# Side-chain changes in a minibinder for 2-hydroxy-3-oxopropionate reductase

The target is 2-hydroxy-3-oxopropionate reductase from Gammaproteobacteria.

Target sequence: MSQKYSVAVIGLGAMGMGAAKSCIAAGLDTYGVDLNPNYLETLKAAGAKKVGTSAVDFAAELDAVLLLVVNANQVNAVLFGENGLAQHLKQGTVVMVSSTISAQDAKNISQKLTDLGLVMLDAPVSGGAAKAAQGEMTVMASGSSEAFEKLKTGIRCGCRQSV

Starting binder: SRKMLEIKFRKVKGITEEELDREIDEFLDKNEEKIRKVFPRFPREFLKVFLKITEEILRERYGGDVVPEEVKEVEDDDN

Co-folded model of the target and the binder:
């Protein structure tokens, strides 16, 4: 039997706990990270493989990291801060970042991840409130080999100069 | 050229966790080859979690329950 896909969920607040439980229910080897010991205990009881206050000790085991945090400052601190997680992840590890960060912040984070050999999974919502009112919502999703191809294409920066 | 997925979600009235899981499984059964052209290395279990997380984000942002309905490959070319 092949080894299961291993996912860490960073931040076990309301959305993070639900995401981690979904990982467990889907049969993924699930790791949880939070500073709140009650959240860690809850997720461990739900079937998490490991929990802790940092992912660094199990970073080499991970295939994906889900960062369901509120803003780009938190993402940068977790990934690239002092003893940040990104430097400990194996090549090709997928990093999913919340769609709530700005396009500019997502681009900056994506470049840093790509420079480390990591893959950013991004899923911005398009169409906005008007489409949602009509009962239609659209997500544009990209990742893995697209992150590598986006690096090649994204290096072509804006061509707009003074007219 | 880069490939992306455009995933359309449809609003539904009241869905249980079990019904959402069934809708996601049916969506993946129908569309897995198309999805794999863009995400060749994601296991089905991770795709299920991705869709569940996306549903929760849409529910939090716009209210109401949604299910994935359609997917198509979209090129993110430089034009």
């Amino acid at each position: 039997m092949s080894q299961k896909y291993s996912v860490a969920v960073i931040g076990l607040g309301a959305m993070g706990m639900g995401a981690a439980k979904s990982c467990i229910a889907a049969g993924l080897d699930t790791y949880g990270v939070d500073l709140n010991p009650n959240y860690l205990e809850t997720l461990k009881a739900a079937g998490a493989k490991k929990v802790g206050t940092s992912a660094v000790d199990f970073a080499a085991e991970l295939d994906a990291v889900l960062l369901l945090v509120v803003n780009a400052n938190q993402v940068n601190a977790v990934l690239f801060g002092e003893n940040g997680l990104a430097q400990h992840l194996k090549q090709g590890t997928v990093v999913m970042v919340s769609s709530t960060i700005s396009a500019q912040d997502a681009k900056n984070i994506s470049q840093k991840l790509t420079d480390l050999g990591l893959v950013m999974l991004d899923a911005p919502v398009s169409g906005g409130a008007a489409k949602a009112a009509q009962g239609e919502m659209t997500v544009m999703a990209s990742g893995s080999s697209e992150a590598f191809e986006k690096l090649k294409t994204g290096i072509r920066c804006g061509c707009r100069q003074s007219v | 050229s880069r490939k992306m997925l455009e995933i359309k979600f449809r609003k539904v009235k009241g869905i249980t966790e079990e019904e959402l899981d069934r809708e996601i499984d049916e969506f993946l059964d129908k569309n897995e080859e198309k999805i794999r052209k863009v995400f060749p290395r994601f296991p089905r279990e991770f795709l299920k979690v991705f869709l569940k997380i996306t549903e929760e984000i849409l529910r939090e942002r716009y209210g109401g329950d949604v299910v994935p309905e359609e997917v198509k490959e979209v090129e993110d070319d430089d034009n």

Every structure and binding outcome here is a computed prediction, not a measurement.

## K3P + F42L + I53V

Suppose the binder carries K3P + F42L + I53V. Is it predicted to bind more poorly than the reference, the best design so far and at this point the starting binder?

Yes, more poorly. In the binder's loop, Phe42 rests against target Val94 and Leu121, whereas the smaller leucine reaches only Val94. On the second helix, Val53 keeps isoleucine's contact with target Ala19 and adds Met96. Pro3 only grazes the target, where lysine had no lasting contact. Reduced hydrophobic coverage at position 42 may contribute, but the changes cannot be judged separately.

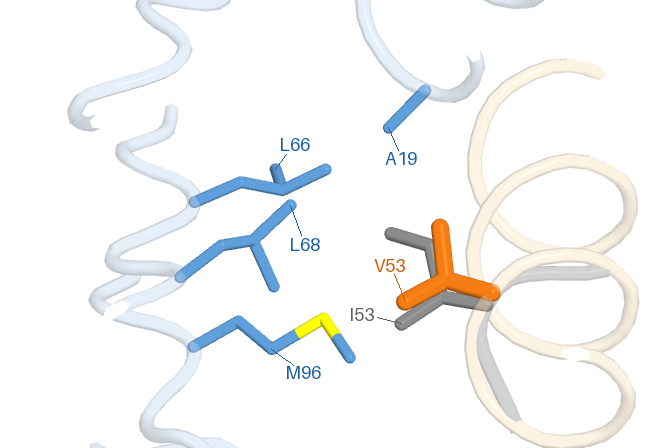
I53V near target Ala19, Leu66, Leu68 and Met96, with the old side chain gray, the new one orange and target residues blue. In every panel, a dashed line is a polar contact in that particular model; only those that persist from model to model count as bonds in the text.

## K8H + K11M + V74I

Is the K8H + K11M + V74I variant expected to bind less well than the reference?

Yes, weaker binding is predicted. Lys11, in the binder's first strand, makes a backbone hydrogen bond to target Gly135 and lies against Met137. Methionine still touches Gly135 but loses both of those interactions. Ile74 gives up valine's contact with target Met140, while His8 settles against Thr138. Methionine has the same backbone groups as lysine, so the missing bond probably reflects the binder's altered placement in this model.

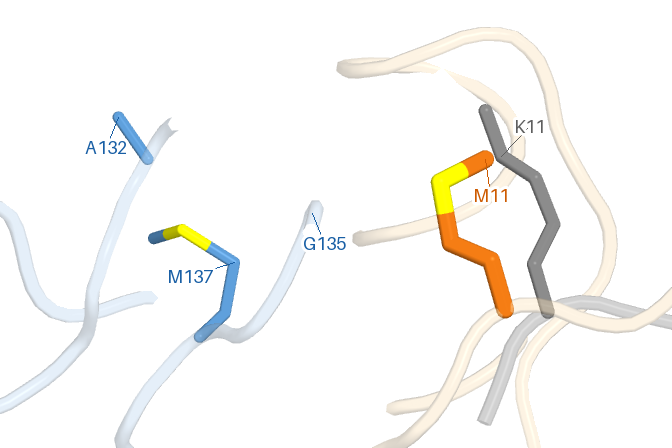
K11M near target Ala132, Gly135 and Met137.

## K3R + F9L + R61A

True or false: K3R + F9L + R61A strengthens predicted binding.

False; it is essentially unchanged. The binder's first strand slides along the target. Position 9 moves its backbone hydrogen bond from target Met137 to Gly135, and Arg3, unlike the lysine it replaces, bonds to the backbone of target Ala141, taking over from binder Leu5. The new pairing may compensate for the old. Ala61 cannot make arginine's hydrogen bond to target Ser99, which suggests that this bond is dispensable.

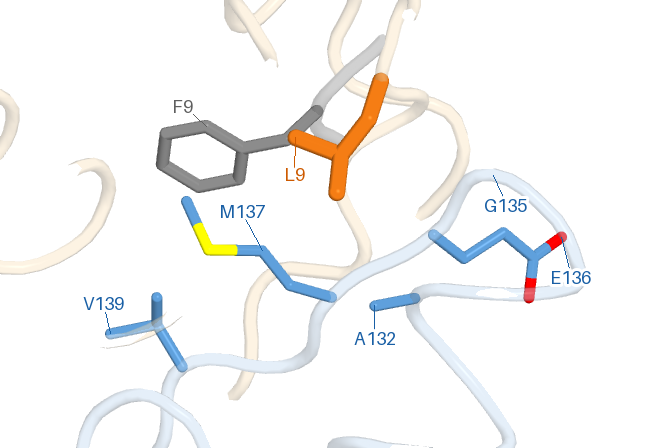
F9L near target Gly135, Glu136, Met137 and Val139.

## F46Y + R61E + D76Q

Would F46Y + R61E + D76Q leave the binder's predicted binding any different from the reference's?

Yes, it is predicted to bind far more weakly. No reliable bound arrangement emerges, so the new contacts are unknown. In the reference, binder Phe46 occupies a hydrophobic pocket formed by target Tyr5, Val7, Ala64, Leu66 and Leu121, where tyrosine's hydroxyl could be costly to bury. However, R61E also reverses a charge beside target Ser99, and D76Q removes one near target Lys150, so the cause remains open.

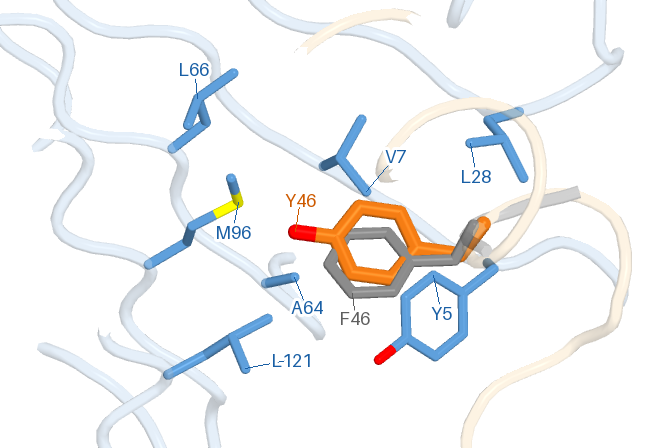
F46Y with target Tyr5, Val7, Ala64, Leu66 and Leu121.

## F39V

Suppose F39V is present. Does the modelled binding become poorer?

Yes, it does. Phe39 extends from the binder's loop across target Ala141, Ser142 and Gly143, while valine only brushes Ala141. The binder repositions, and its Leu58 loses contact with target Val125. Small target residues leave room for a broad ring, and a short branched side chain probably cannot span that surface.

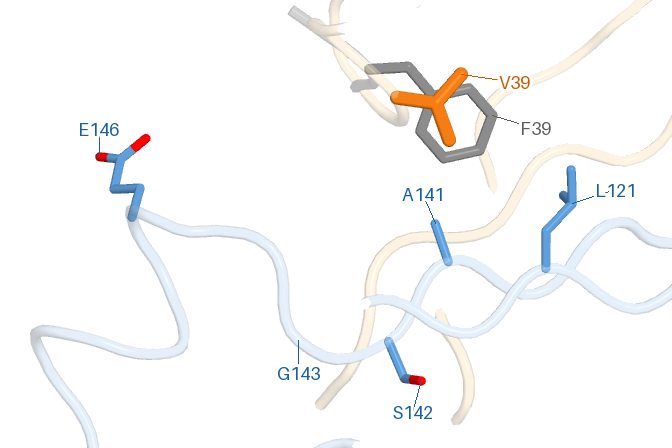
F39V near target Leu121, Ala141, Ser142 and Gly143.

## R10T

Is the R10T variant expected to bind less well than the reference?

No, comparable binding is predicted. Arginine and threonine at this strand position both just skim target Gly135, so the side chain seems to matter little. A salt bridge appears between binder Lys8 and target Glu136 without a clear benefit. The starting binder remains the reference.

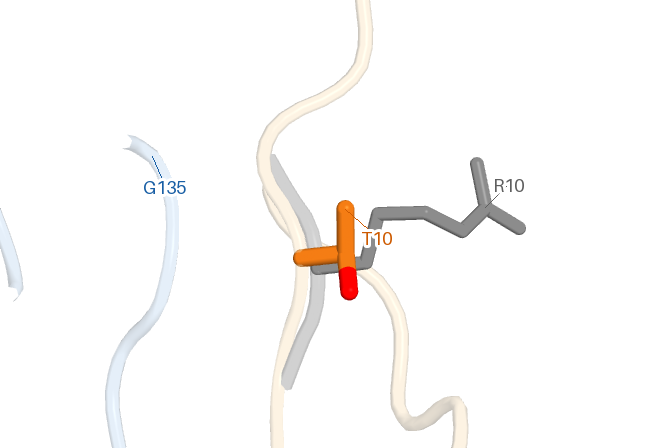
R10T near target Gly135.

## V49W

True or false: V49W strengthens predicted binding.

False; the computed binding gets weaker. Val49, on the binder's second helix, meets target Cys23 and Leu28. Tryptophan also reaches Val7, Leu66 and Met96, and hydrogen-bonds to Ser22 and the Ala19 backbone. Yet the binder moves, separating its Phe46 from target Leu66 and breaking the bond between its Lys11 and target Gly135. The bulky ring seems to win its contacts by displacing more useful ones.

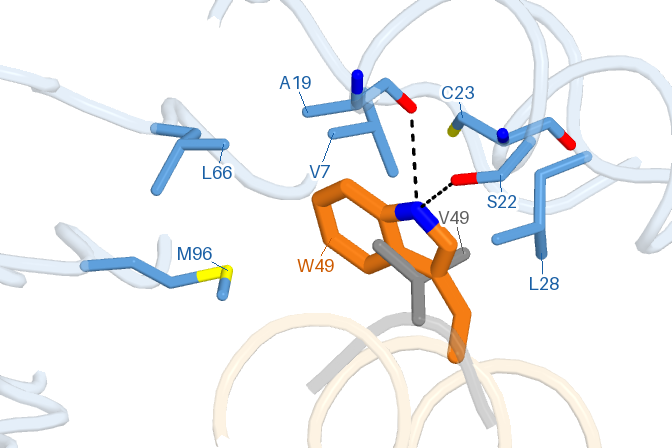
V49W among target Val7, Ala19, Ser22, Cys23, Leu28, Leu66 and Met96.

## F46L

Would F46L be expected to leave the binder binding any differently from the reference?

Yes, more weakly, according to the prediction. Leucine keeps target Tyr5 and Val7 and picks up Met96, but no longer reaches Ala64, Leu66 or Leu121. The binder sits differently, and its Phe50 leaves target Ala141. Since leucine is also hydrophobic, the pocket appears to need phenylalanine's size and flat shape as well.

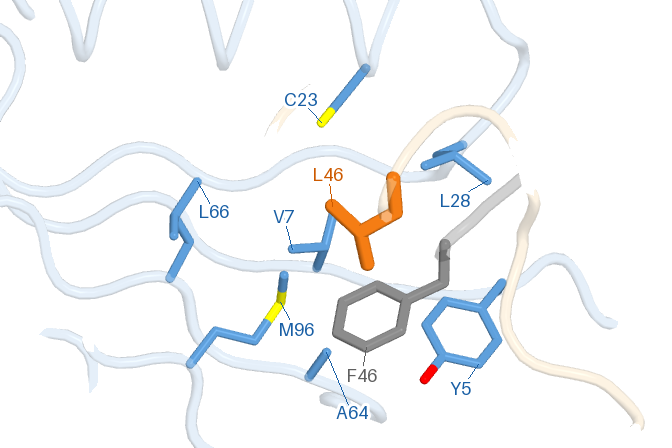
F46L near target Tyr5, Val7, Ala64, Leu66 and Met96.

## E45Q

Suppose the binder carries E45Q. Is it expected to become a poorer binder?

No, about as good as before. Glutamate and glutamine at this helix position both lie against target Ala26 and Leu28. These nonpolar neighbours offer no charge partner, so the carbon stem shared by both side chains probably provides the contact. The change is not kept.

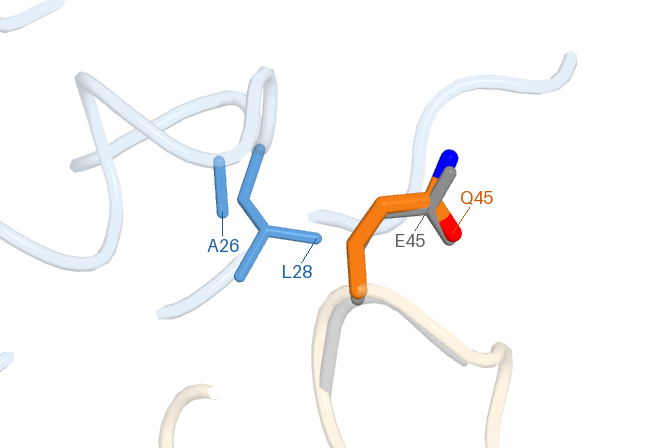
E45Q beside target Ala26 and Leu28.

## E56M

Is the E56M variant expected to bind less well than the reference?

No; better binding is predicted. Glu56, on the binder's second helix, leans against target Met15, whereas methionine lies over Gly18 and Ala19. These small residues leave a shallow, nonpolar patch on a target helix, which plausibly suits a flexible hydrophobic chain better than a carboxylate that needs water. E56M is carried forward as the new reference.

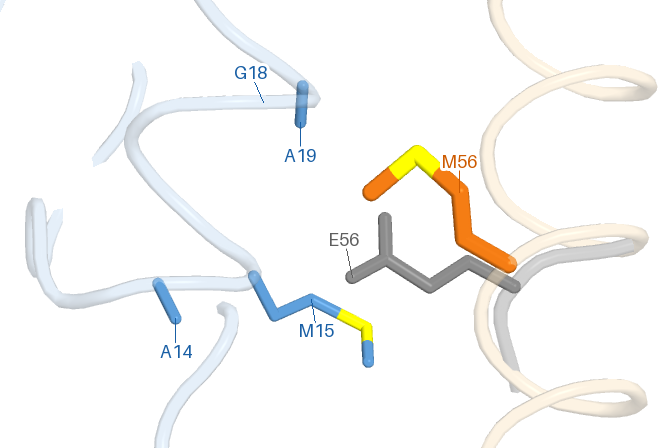
E56M near target Met15, Gly18 and Ala19.

## I7L + F50Y + Y62R

True or false: adding I7L + F50Y + Y62R to the E56M reference strengthens predicted binding.

False; the modelled binding gets weaker. Binder Phe50 contacts target Met96, Leu121, Ala123 and Ala141. Tyrosine hydrogen-bonds to the target's Asp122 backbone but loses both alanines. Arg62 keeps only target Met137, giving up Val125 and Ala132, and Leu7 touches target Val139 without isoleucine's backbone bond to it. The binder also shifts. Adding polarity to hydrophobic surfaces and disturbing the strand pairing could each contribute.

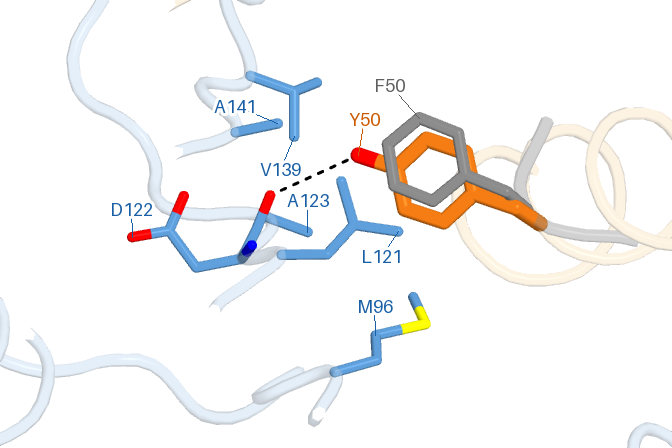
F50Y among target Met96, Leu121, Asp122, Ala123 and Ala141.

## F9Y + P43I + R61Y

Would F9Y + P43I + R61Y leave the binder's computed binding any different from the reference's?

Yes, it is modelled as binding more weakly. Binder Tyr9 preserves phenylalanine's interactions with target Met137 and Val139, and Ile43 meets target Tyr5 as proline does. Tyr61 reaches target Thr100, while arginine in the present reference only grazes Val125. These local contacts do not explain the decline. The binder does move, pulling its Glu45 from target Ala26 and Leu28, perhaps because the loop loses proline's rigidity.

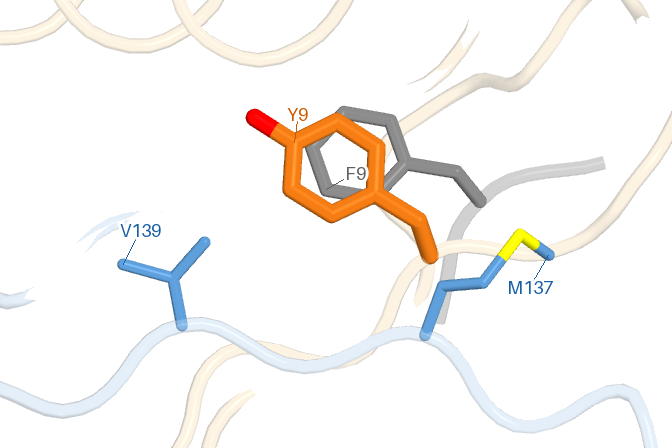
F9Y beside target Met137 and Val139.

## R10K + R41M + F46Y

Suppose R10K + R41M + F46Y is present. Does predicted binding become poorer?

Yes, far poorer. Of the target residues surrounding binder Phe46, tyrosine retains only Tyr5, and the displaced binder loses its hold on target Gly135. Lys10 forfeits a marginal contact, while Met41 finds target Phe148 where arginine had no steady partner. Both variants containing F46Y fare very badly, which points to the hydroxyl being unwelcome in the pocket, although neither isolates it.

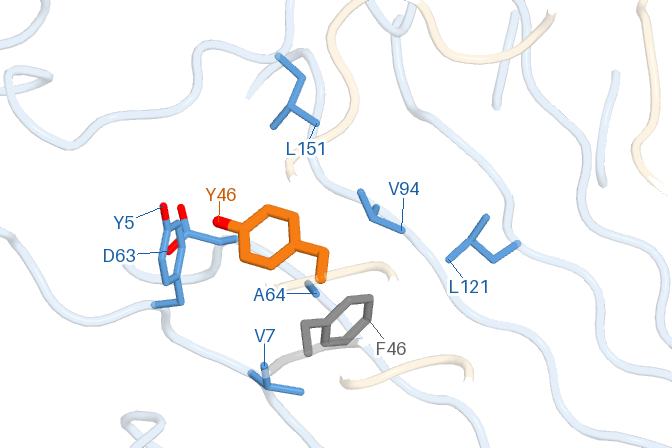
F46Y with target Tyr5, Val7, Ala64, Val94 and Leu121.

## F9V + E45D + V74Q

Is the F9V + E45D + V74Q variant expected to bind less well than the reference?

Yes, much weaker binding is predicted. Binder Val9 still touches target Met137 but loses the backbone bond to it and the contact with Val139. The binder shifts, and its Lys11 detaches from target Gly135 and Met137. The shorter Asp45 scarcely reaches target Ala26 and Leu28, while position 74 stays peripheral. Leu9 was tolerated when the strand found a new pairing, so lost pairing may matter more than the missing ring, though E45D could share the blame.

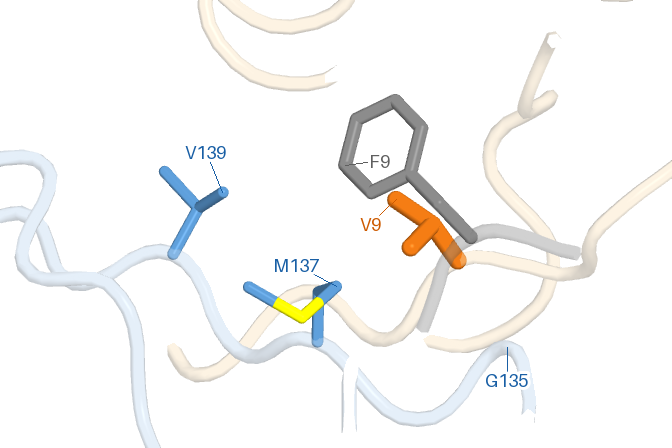
F9V near target Gly135, Met137 and Val139.

## K37R

True or false: K37R strengthens predicted binding.

False; it is essentially unchanged. Position 37 is on the binder's first helix, where neither side chain makes lasting contact with the target. Exchanging positive residues here would be expected to do little, and the E56M design stays the reference.

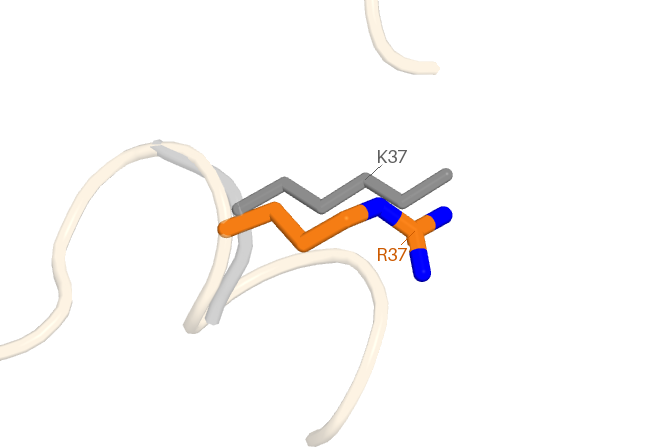
K37R, with no target residue close enough to be drawn.

## T54L + I57M + R61K

Would T54L + I57M + R61K be expected to leave the binder binding any differently from the reference?

Yes, it is predicted to bind more strongly. All three changes lie on the binder's second helix. Leu54 replaces a polar threonine against target Val139, and Met57 takes isoleucine's place against target Met15. Lys61 drops arginine's faint contact with target Val125, while binder Ile53 gains target Leu68. A snugger hydrophobic face is a plausible explanation, though no single change can be credited. All three are kept.

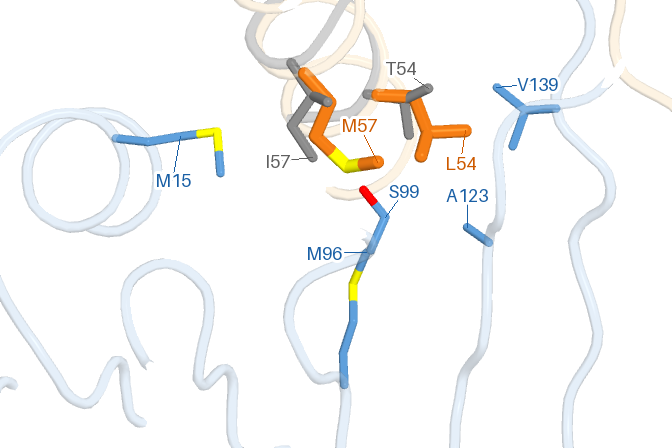
T54L and I57M near target Met15, Met96, Ala123 and Val139.

## The resulting design

The best design overall carries T54L + E56M + I57M + R61K. It has a confidently modelled interface and is predicted to bind better than the starting binder.

Final binder: SRKMLEIKFRKVKGITEEELDREIDEFLDKNEEKIRKVFPRFPREFLKVFLKILEMMLREKYGGDVVPEEVKEVEDDDN

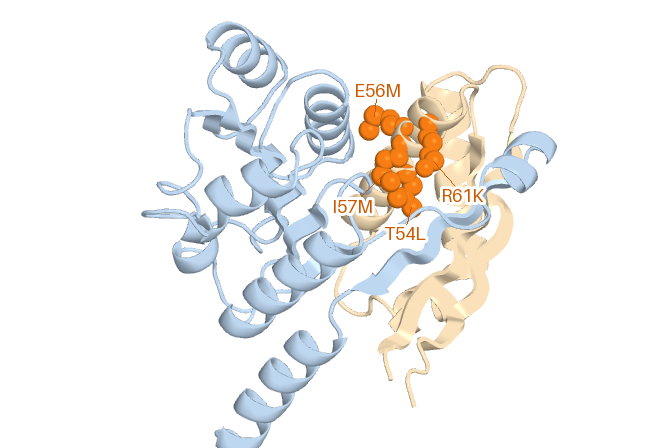
The final complex, with the target pale blue, the binder pale orange and side chains that differ from the start shown as orange spheres.

## What the target asks of a binder

The predictions favor a paired strand alongside a hydrophobic helix. Binder Leu5, Ile7, Phe9 and Lys11 make backbone hydrogen bonds to target Ala141, Val139, Met137 and Gly135, respectively, and most variants that loosen this pairing fare worse.

Single changes support phenylalanine at binder position 46 for the pocket around target Val7 and Leu66, and at 39 for the surface around Ala141. They also favor a compact side chain at 49 and methionine at 56, over target Gly18 and Ala19. Combined changes give less direct support to Phe42, Phe50 and Tyr62, and to hydrophobic Leu54 and Met57. Positions 10 and 37 tolerate the replacements tried, 45 accepts glutamine, and 61 does not seem to need arginine.

The predictions argue against shrinking the anchoring rings, forcing tryptophan into position 49 and, probably, putting a hydroxyl on Phe46. Extra contacts appear to help only when the strand and the aromatic anchors remain seated.